Interviewer: The target is a cupin type-2 domain-containing protein from Bacteroidota: MKIIAIDKVDKKKVEMEGAHGAWKQLPLGSSDGAPVYSFRVFTVEQGGNTPFHSHPYEHMNFIIEGQGVIVDETGDERSVKAGDFVLVNPGEKHQYKNISTDKVFRMICGVPKEFE

The starting design is a nanobody: QVQLQESGGGLVQAGGSLRLSCAASGRTSSIRAAGWFRQAPGKEREFVAAIFWKSGSAKYVDSVKGRFTISRDNSKNTVYLEMNSLKPEDTAVYYCGAEAPISGDPSSDFYDLYWGQGTQVTVSS

Structure prediction before any mutation:
């Protein structure tokens, strides 16, 4: 059994073209012996965003702090806020943007462990 | 980055079989997953199957379980879809997708699907 506070988890900046002010933590995953799923936590700074991309597996997000939008393949933006759940299906293009000027946008991201 | 070419589509009678191939070229060493998607006329593209490069694990949409098998040959950078017991509702353009880092950097935290041009599968009744 593993119990860890998010403040104790190493935070790594997402270093790639198209991402701005995004940070990743891996509180629970394959290194802990998790057999199927990993949980990641993404923090998006004010005015920041994740890359606009797709993948051949699903992920599920729970927004734990702040508010932002999710951008789909057509460029439509849909609002999400703390307490919302999001399912991204395999092949769906998506990007999270923090549209706030004063709060971080933070989410849990559940994925298959192979893609942590 | 990664370039994909599908082949093996065609016309087949219901109950028949086809094998699709997807050849990858370019920066193929950073591929971590590949899959097959399909789009029927007037419908959105839907997931069919994916294979995870490292583990070899496969996933399928429920409607094809037991009929379709995804596999890979890492030495040829090729992904296959064996389609058996084909039905008219399987008629679609089939696209291969391969997941690789957006920047081409394998240390990247973000990946995207690179798409092939598609191959037509038509199942006649």

How does it sit on the target?

Designer: All structures and binding outcomes here are computed, and none has been measured. Numbering runs sequentially along each chain, without an antibody scheme.

The nanobody's CDR3 lies along the target loop from P51 to Y57. Binder I102 and F110 rest against target M16, P51 and H53, while binder E99, Y111, D112 and L113 form hydrogen bonds along the loop. The binder's CDR1 and CDR2 gather around target F115, and its framework residues F37 and F47 cover target P90. This design is the first reference, and a variant replaces the reference only if predicted to bind better.

Interviewer: What's the likely effect of D109→R in CDR3?

Designer: No real change in binding is predicted. The aspartate forms a salt bridge with target K24, whereas arginine finds no lasting partner. Binder R32 also loses its hydrogen bond to target Y57. Neither link appears essential, and the reference stays.

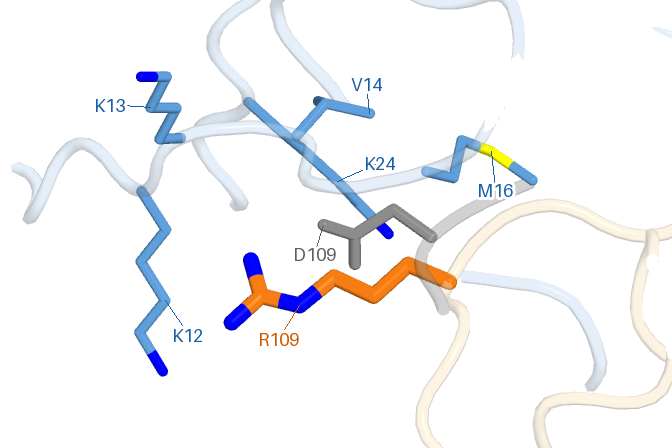
D109→R is shown with target K13, V14, M16 and K24, with the old side chain gray, the new one orange and the target's residues blue. Throughout, dashed lines are the polar contacts of just the one model drawn; a bond that most other predictions lack is treated as absent in the text.

Interviewer: Is R32→P/F52→L/I102→V, spanning all three CDRs, an improvement or a regression?

Designer: A predicted regression. In the reference, R32 touches target Y57 and F115, F52 lies against target E114 and F115, and I102 meets target M16, P51 and H53. The variant cannot be placed reliably. Proline restricts the backbone and the other replacements are smaller, but no single mutation can be blamed.

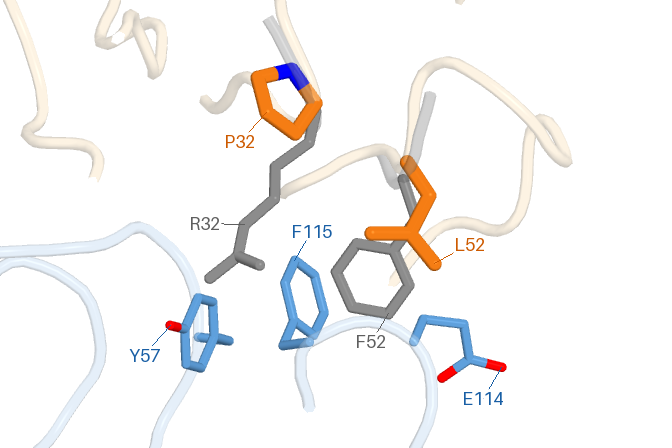
F52→L and R32→P are shown with target Y57, E114 and F115.

Interviewer: Could F52→I alone, in CDR2, boost affinity?

Designer: No, predicted binding stays level. Isoleucine still covers target E114 and F115, suggesting that a nonpolar side chain can serve here without a ring. Binder F37 loses contact with target P56, and binder I102 with target M16. The reference keeps phenylalanine.

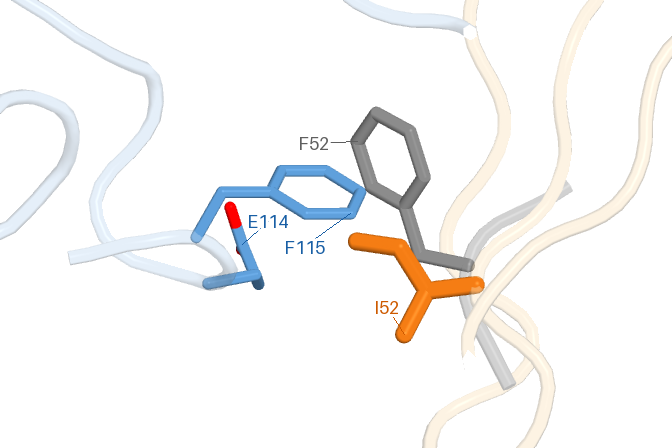
F52→I is shown with target E114 and F115.

Interviewer: How would D112→H in CDR3 change the interaction?

Designer: It is expected to weaken it. Aspartate rests on target H53, hydrogen-bonds to the backbone and side chain of target S54, and pairs with the charge of target K93. Histidine is bulkier and lacks the negative charge, so it plausibly disrupts this network, though its own placement is uncertain.

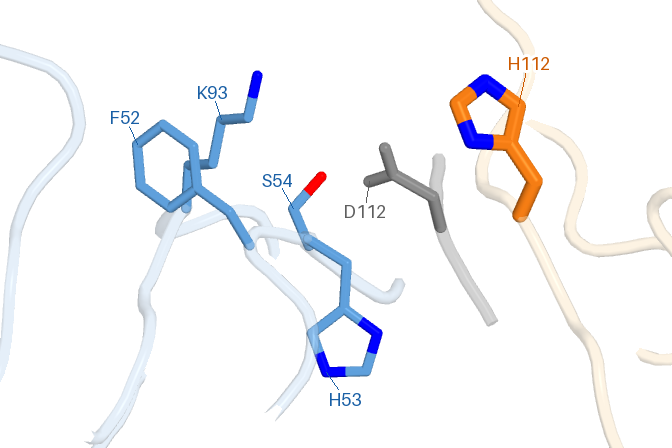
D112→H is shown with target H53, S54 and K93.

Interviewer: Would you expect F52→V/E99→W/D112→N to loosen the binder's hold?

Designer: Yes, it is predicted to loosen, with no dependable bound arrangement. Valine offers less surface to target E114 and F115. Tryptophan adds bulk where glutamate bonds to target Y57, and asparagine removes the charge facing target K93. Any of these could contribute.

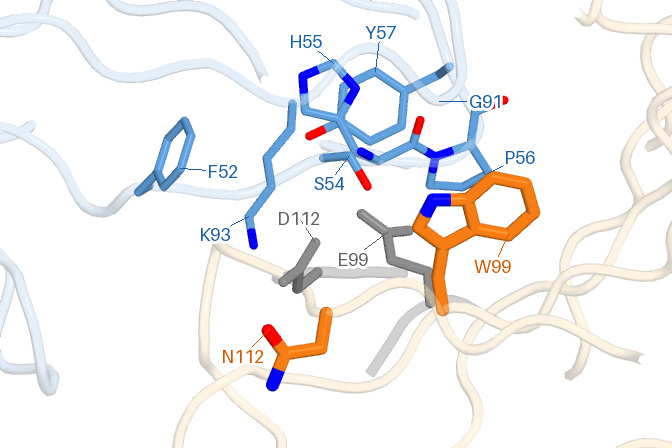
E99→W and D112→N are shown with target S54, P56, Y57 and K93.

Interviewer: My colleague thinks I102→L binds more poorly than the reference. Is that so?

Designer: No, predicted binding is comparable. Leucine gives up isoleucine's steady contacts with target M16, P51 and H53, and binder F110 loses target V14. This part of the CDR3 packing seems dispensable, but without a gain the reference stays.

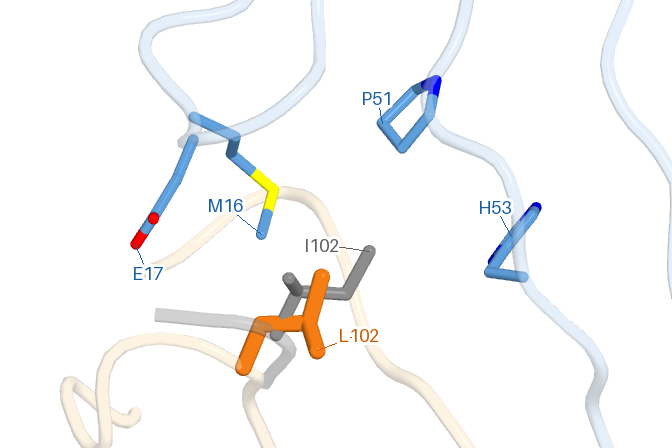
I102→L is shown with target M16, P51 and H53.

Interviewer: What's the likely effect of E99→D?

Designer: A predicted loss in binding. From the start of CDR3, glutamate reaches target P56 and F115 and hydrogen-bonds to target Y57. Aspartate keeps the charge but is one carbon shorter. It may fall short of those partners, although there is no trustworthy structure to confirm that.

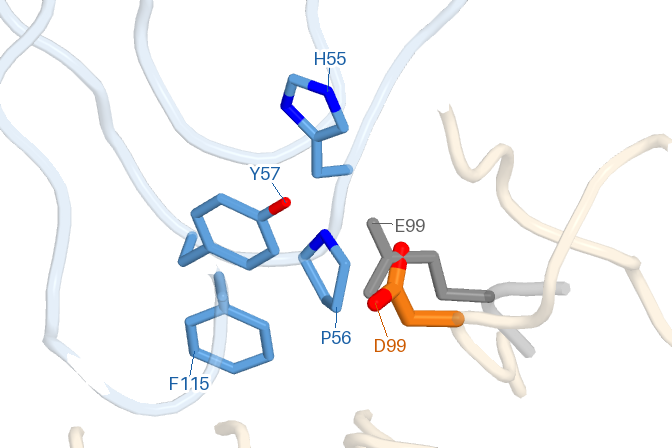
E99→D is shown with target P56, Y57 and F115.

Interviewer: Is E99→Y an improvement or a regression?

Designer: A predicted improvement, and it becomes the reference. Tyrosine keeps glutamate's contacts, including the hydrogen bond, and adds packing against target H55 and Y57. Its flat ring plausibly suits a patch built from histidine, proline, tyrosine and phenylalanine rings. Meanwhile, binder R32 moves its hydrogen bond from target Y57 to the backbone of target E114, and binder D109 loses its salt bridge.

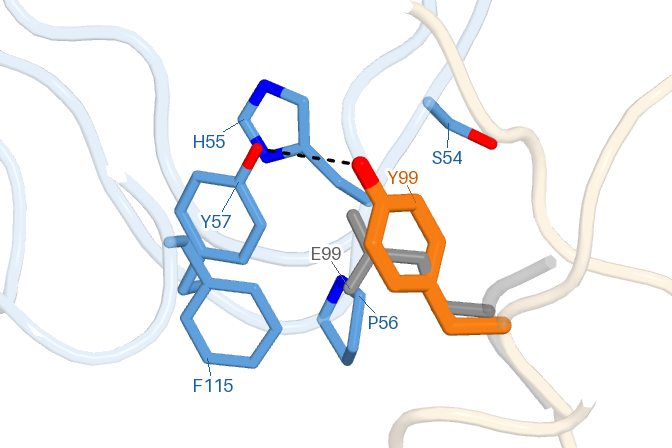
E99→Y is shown with target H55, P56, Y57 and F115.

Interviewer: Could K59→F in CDR2 boost affinity?

Designer: No, it is predicted to reduce binding. Lysine forms a salt bridge with target E58, while phenylalanine only grazes target P56. The mutation seems to surrender a useful charge pair for very little packing.

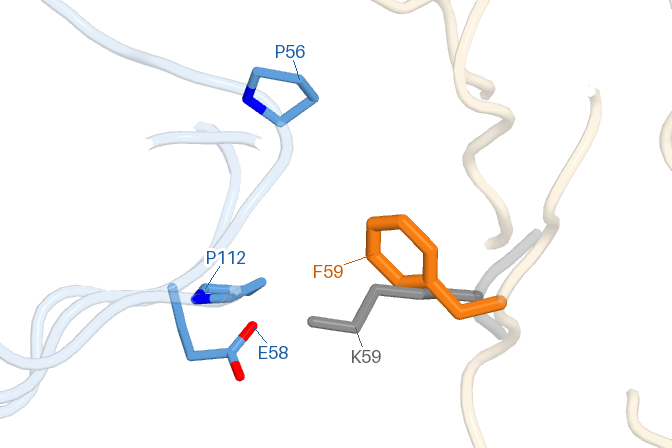
K59→F is shown with target P56, E58 and P112.

Interviewer: How would L113→V in CDR3 change the interaction?

Designer: It is predicted to weaken it greatly. Leucine lies across target S54, H55 and P56, and its backbone bonds to that of target S54. The variant has no convincing placement. Valine is shorter and branches next to the backbone, so it may lack the reach or shape for this surface.

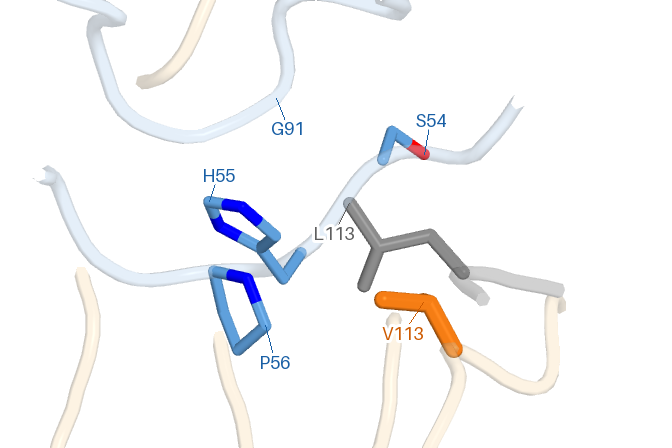
L113→V is shown with target S54, H55 and P56.

Interviewer: Would you expect S55→R in CDR2 to loosen the hold?

Designer: Yes, the modelled hold loosens sharply. Serine just brushes target E114. Arginine might seem a natural partner for that glutamate, yet no reliable complex emerges. Crowding is possible, but the contacts don't explain so large a loss.

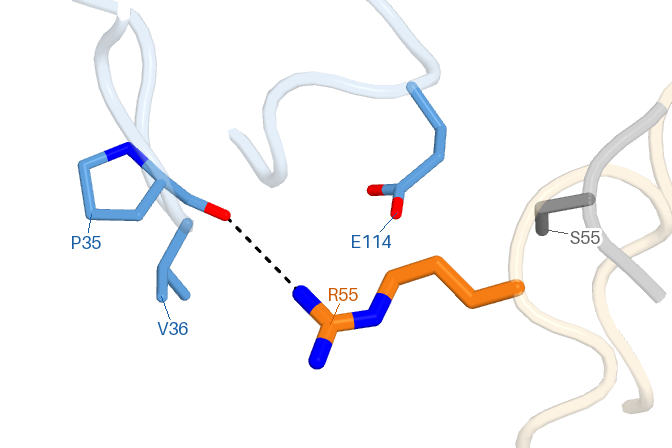
S55→R is shown with target P35, V36 and E114.

Interviewer: My colleague expects R32→N/S55→R/F110→L to bind more poorly than the reference. Do you agree?

Designer: Yes, predicted binding is weaker. Asparagine loses arginine's bond to the backbone of target E114 and hardly reaches target F115. Binder R55 lies against target E114 but also near target K113, where like charges may repel. Leucine keeps target M16 and P51, exchanging target V14 and H53 for E17. These effects can't be separated here.

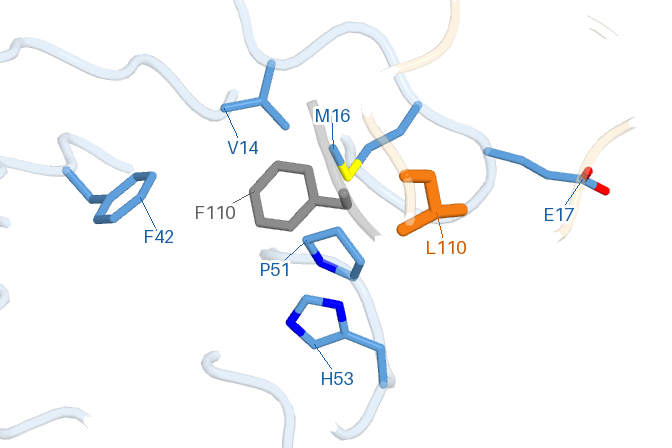
F110→L is shown with target V14, M16, E17, P51 and H53.

Interviewer: What's the likely effect of F110→N?

Designer: No real change is expected, so the reference stays. Phenylalanine covers target V14, M16, P51 and H53, while asparagine meets only target E17. Binder Y99 and L113 lose their hydrogen bonds, binder F52 leaves target E114, and binder E44 approaches the like charge of target E92. The contacts don't explain why all this is tolerated.

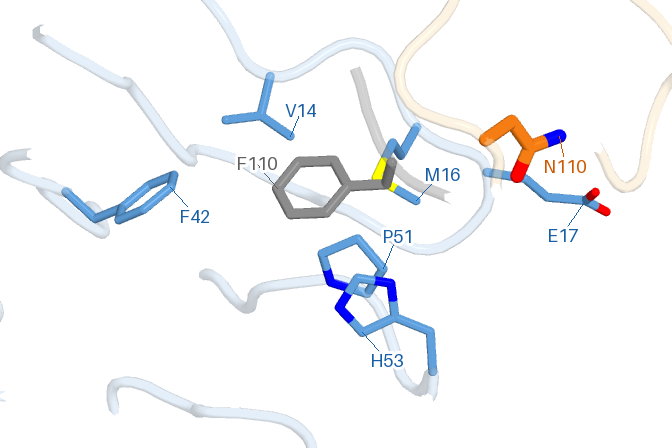
F110→N is shown with target V14, M16, E17, P51 and H53.

Interviewer: Is S103→T/D109→S/F110→L, all in CDR3, an improvement or a regression?

Designer: A large predicted improvement, and all three join Y99 in the reference. Threonine hydrogen-bonds to target E17, where serine had no stable partner. Position 109 still only skims the target. Leucine rests on target M16, E17 and H53, giving up target V14 and P51.

Nearby, binder S108 gains a backbone-to-backbone bond with target E17, and binder Y111 meets target M16, although binder Y99 and L113 lose their hydrogen bonds. CDR3 seems to settle against target M16 and E17, perhaps helped by removing a negative charge near that glutamate. The credit belongs to the combination.

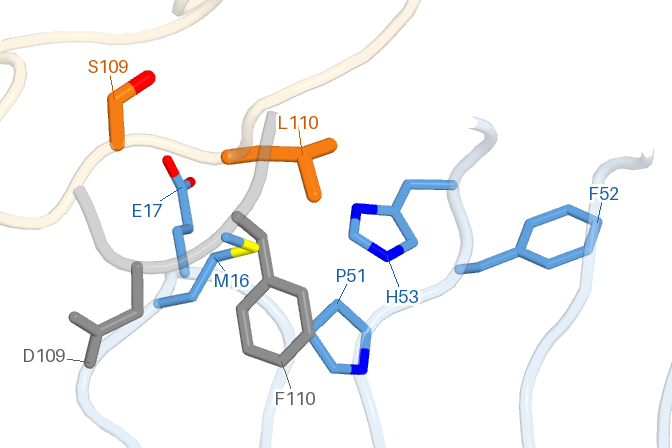
F110→L and D109→S are shown with target M16, E17, P51 and H53, with the old binder laid onto the new pose.

Interviewer: Could S108→L in CDR3 boost affinity?

Designer: No, predicted binding drops. The backbone bond to target E17 survives, and binder L110 even gains contact with target P51, so the contacts don't account for the loss. A small polar residue may simply suit this loop better.

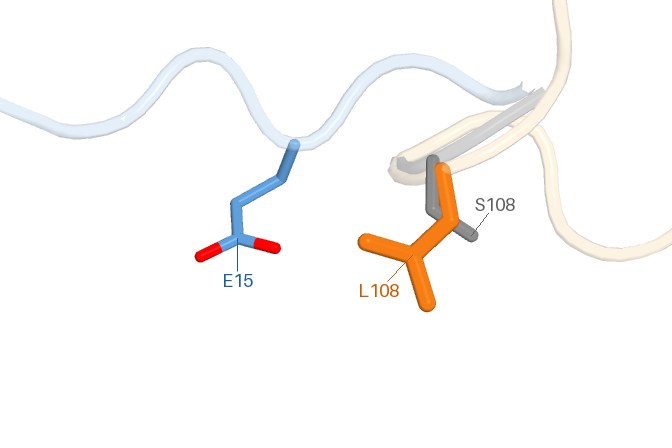
S108→L is shown with target E15.

Interviewer: How would L110→F/D112→E/L113→M change the interaction?

Designer: It is expected to weaken it greatly. Phenylalanine exchanges target H53 for E15. Glutamate keeps the bonds to target S54 but loses the salt bridge to target K93, while methionine retains leucine's partners. Binder S108 loses its bond to target E17, binder Y111 loses its links to target M16 and H53, and binder E44 nears target E92. That suggests a broadly disturbed CDR3 fit without identifying the cause.

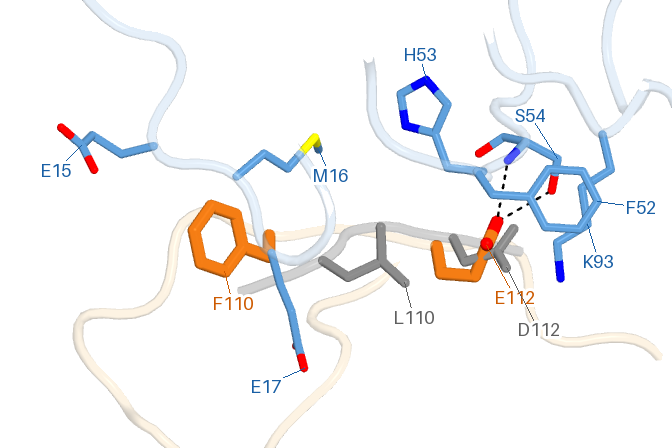
D112→E and L110→F are shown with target E15, M16, E17, H53, S54 and K93.

Interviewer: Would you expect L113→M alone to loosen the hold?

Designer: No, it is predicted to tighten it, and it joins the reference. Methionine covers target S54, H55 and P56 as leucine does. Binder A33 gains contact with target P56, while binder Y99 loses target Y57. A long, flexible, unbranched chain may follow this surface better, which also fits valine's poor showing. The preceding loss therefore probably involves the mutations at 110 or 112.

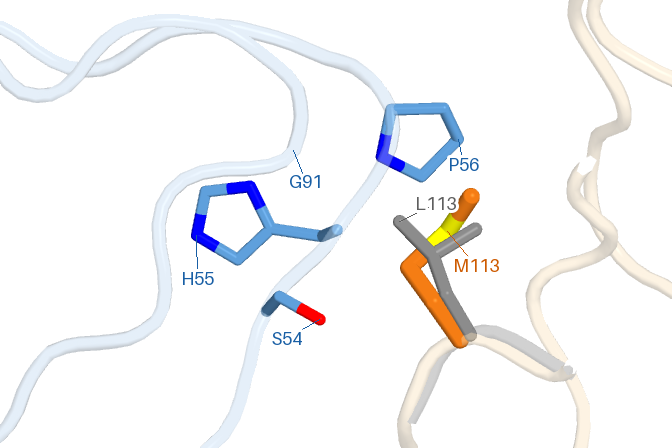
L113→M is shown with target S54, H55 and P56.

Interviewer: My colleague thinks A50→V/S57→F/Y99→A binds more poorly than the reference. What's your view?

Designer: The prediction agrees, by a wide margin, and gives no credible bound structure. In CDR2, valine enlarges a residue that just reaches target P56, and phenylalanine cannot make serine's hydrogen bond to target E114. Alanine at 99 removes the ring lying against target H55, P56 and F115. Each is a plausible cost, but none is isolated.

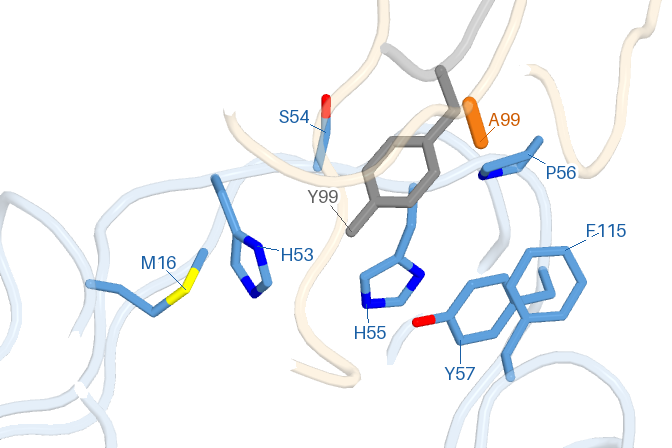
Y99→A is shown with target H55, P56, Y57 and F115.

Interviewer: Which design comes out best overall?

Designer: The one carrying E99→Y/S103→T/D109→S/F110→L/L113→M, which is predicted to bind far better than the start and has a confidently modelled interface.

Its sequence is: QVQLQESGGGLVQAGGSLRLSCAASGRTSSIRAAGWFRQAPGKEREFVAAIFWKSGSAKYVDSVKGRFTISRDNSKNTVYLEMNSLKPEDTAVYYCGAYAPITGDPSSSLYDMYWGQGTQVTVSS

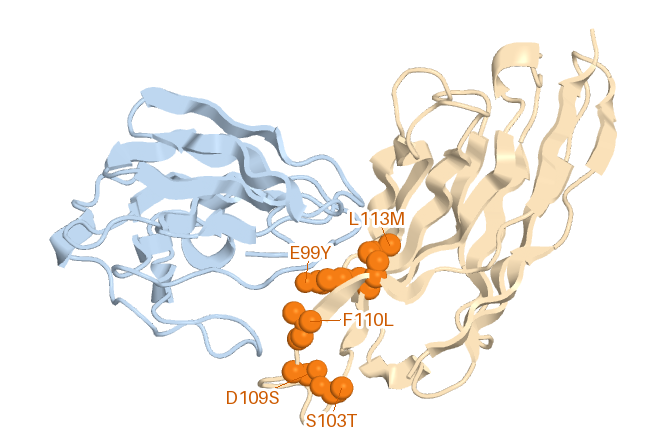
The whole final complex is shown with the target pale blue, the binder pale orange and the side chains that differ from the start as orange spheres.

Interviewer: What does this target want from a binder?

Designer: The predictions favor a CDR3 fitted closely to the target loop from H53 to P56. That means tyrosine at binder 99 among the target's rings, aspartate at 112 to link target S54 and K93, and a long nonpolar side chain at 113, with methionine ahead of leucine. Near target M16 and E17, they favor binder T103, S109 and L110 as a set, supported by serine at 108 and tyrosine at 111.

Around that core, the favored design keeps binder F37 and F47 on target P90, and binder R32, A33 and F52 around target F115. Its serines at 55 and 57 hydrogen-bond to target E114. Binder positions 52, 102, 109 and 110 each tolerate a single substitution, so a visible contact is not always a necessary one.

The predictions argue against aspartate at binder 99, valine at 113, histidine at 112, arginine at 55, leucine at 108 and phenylalanine in place of lysine at 59. Keeping a charge or nonpolar character appears insufficient when a side chain's length and shape don't suit its site.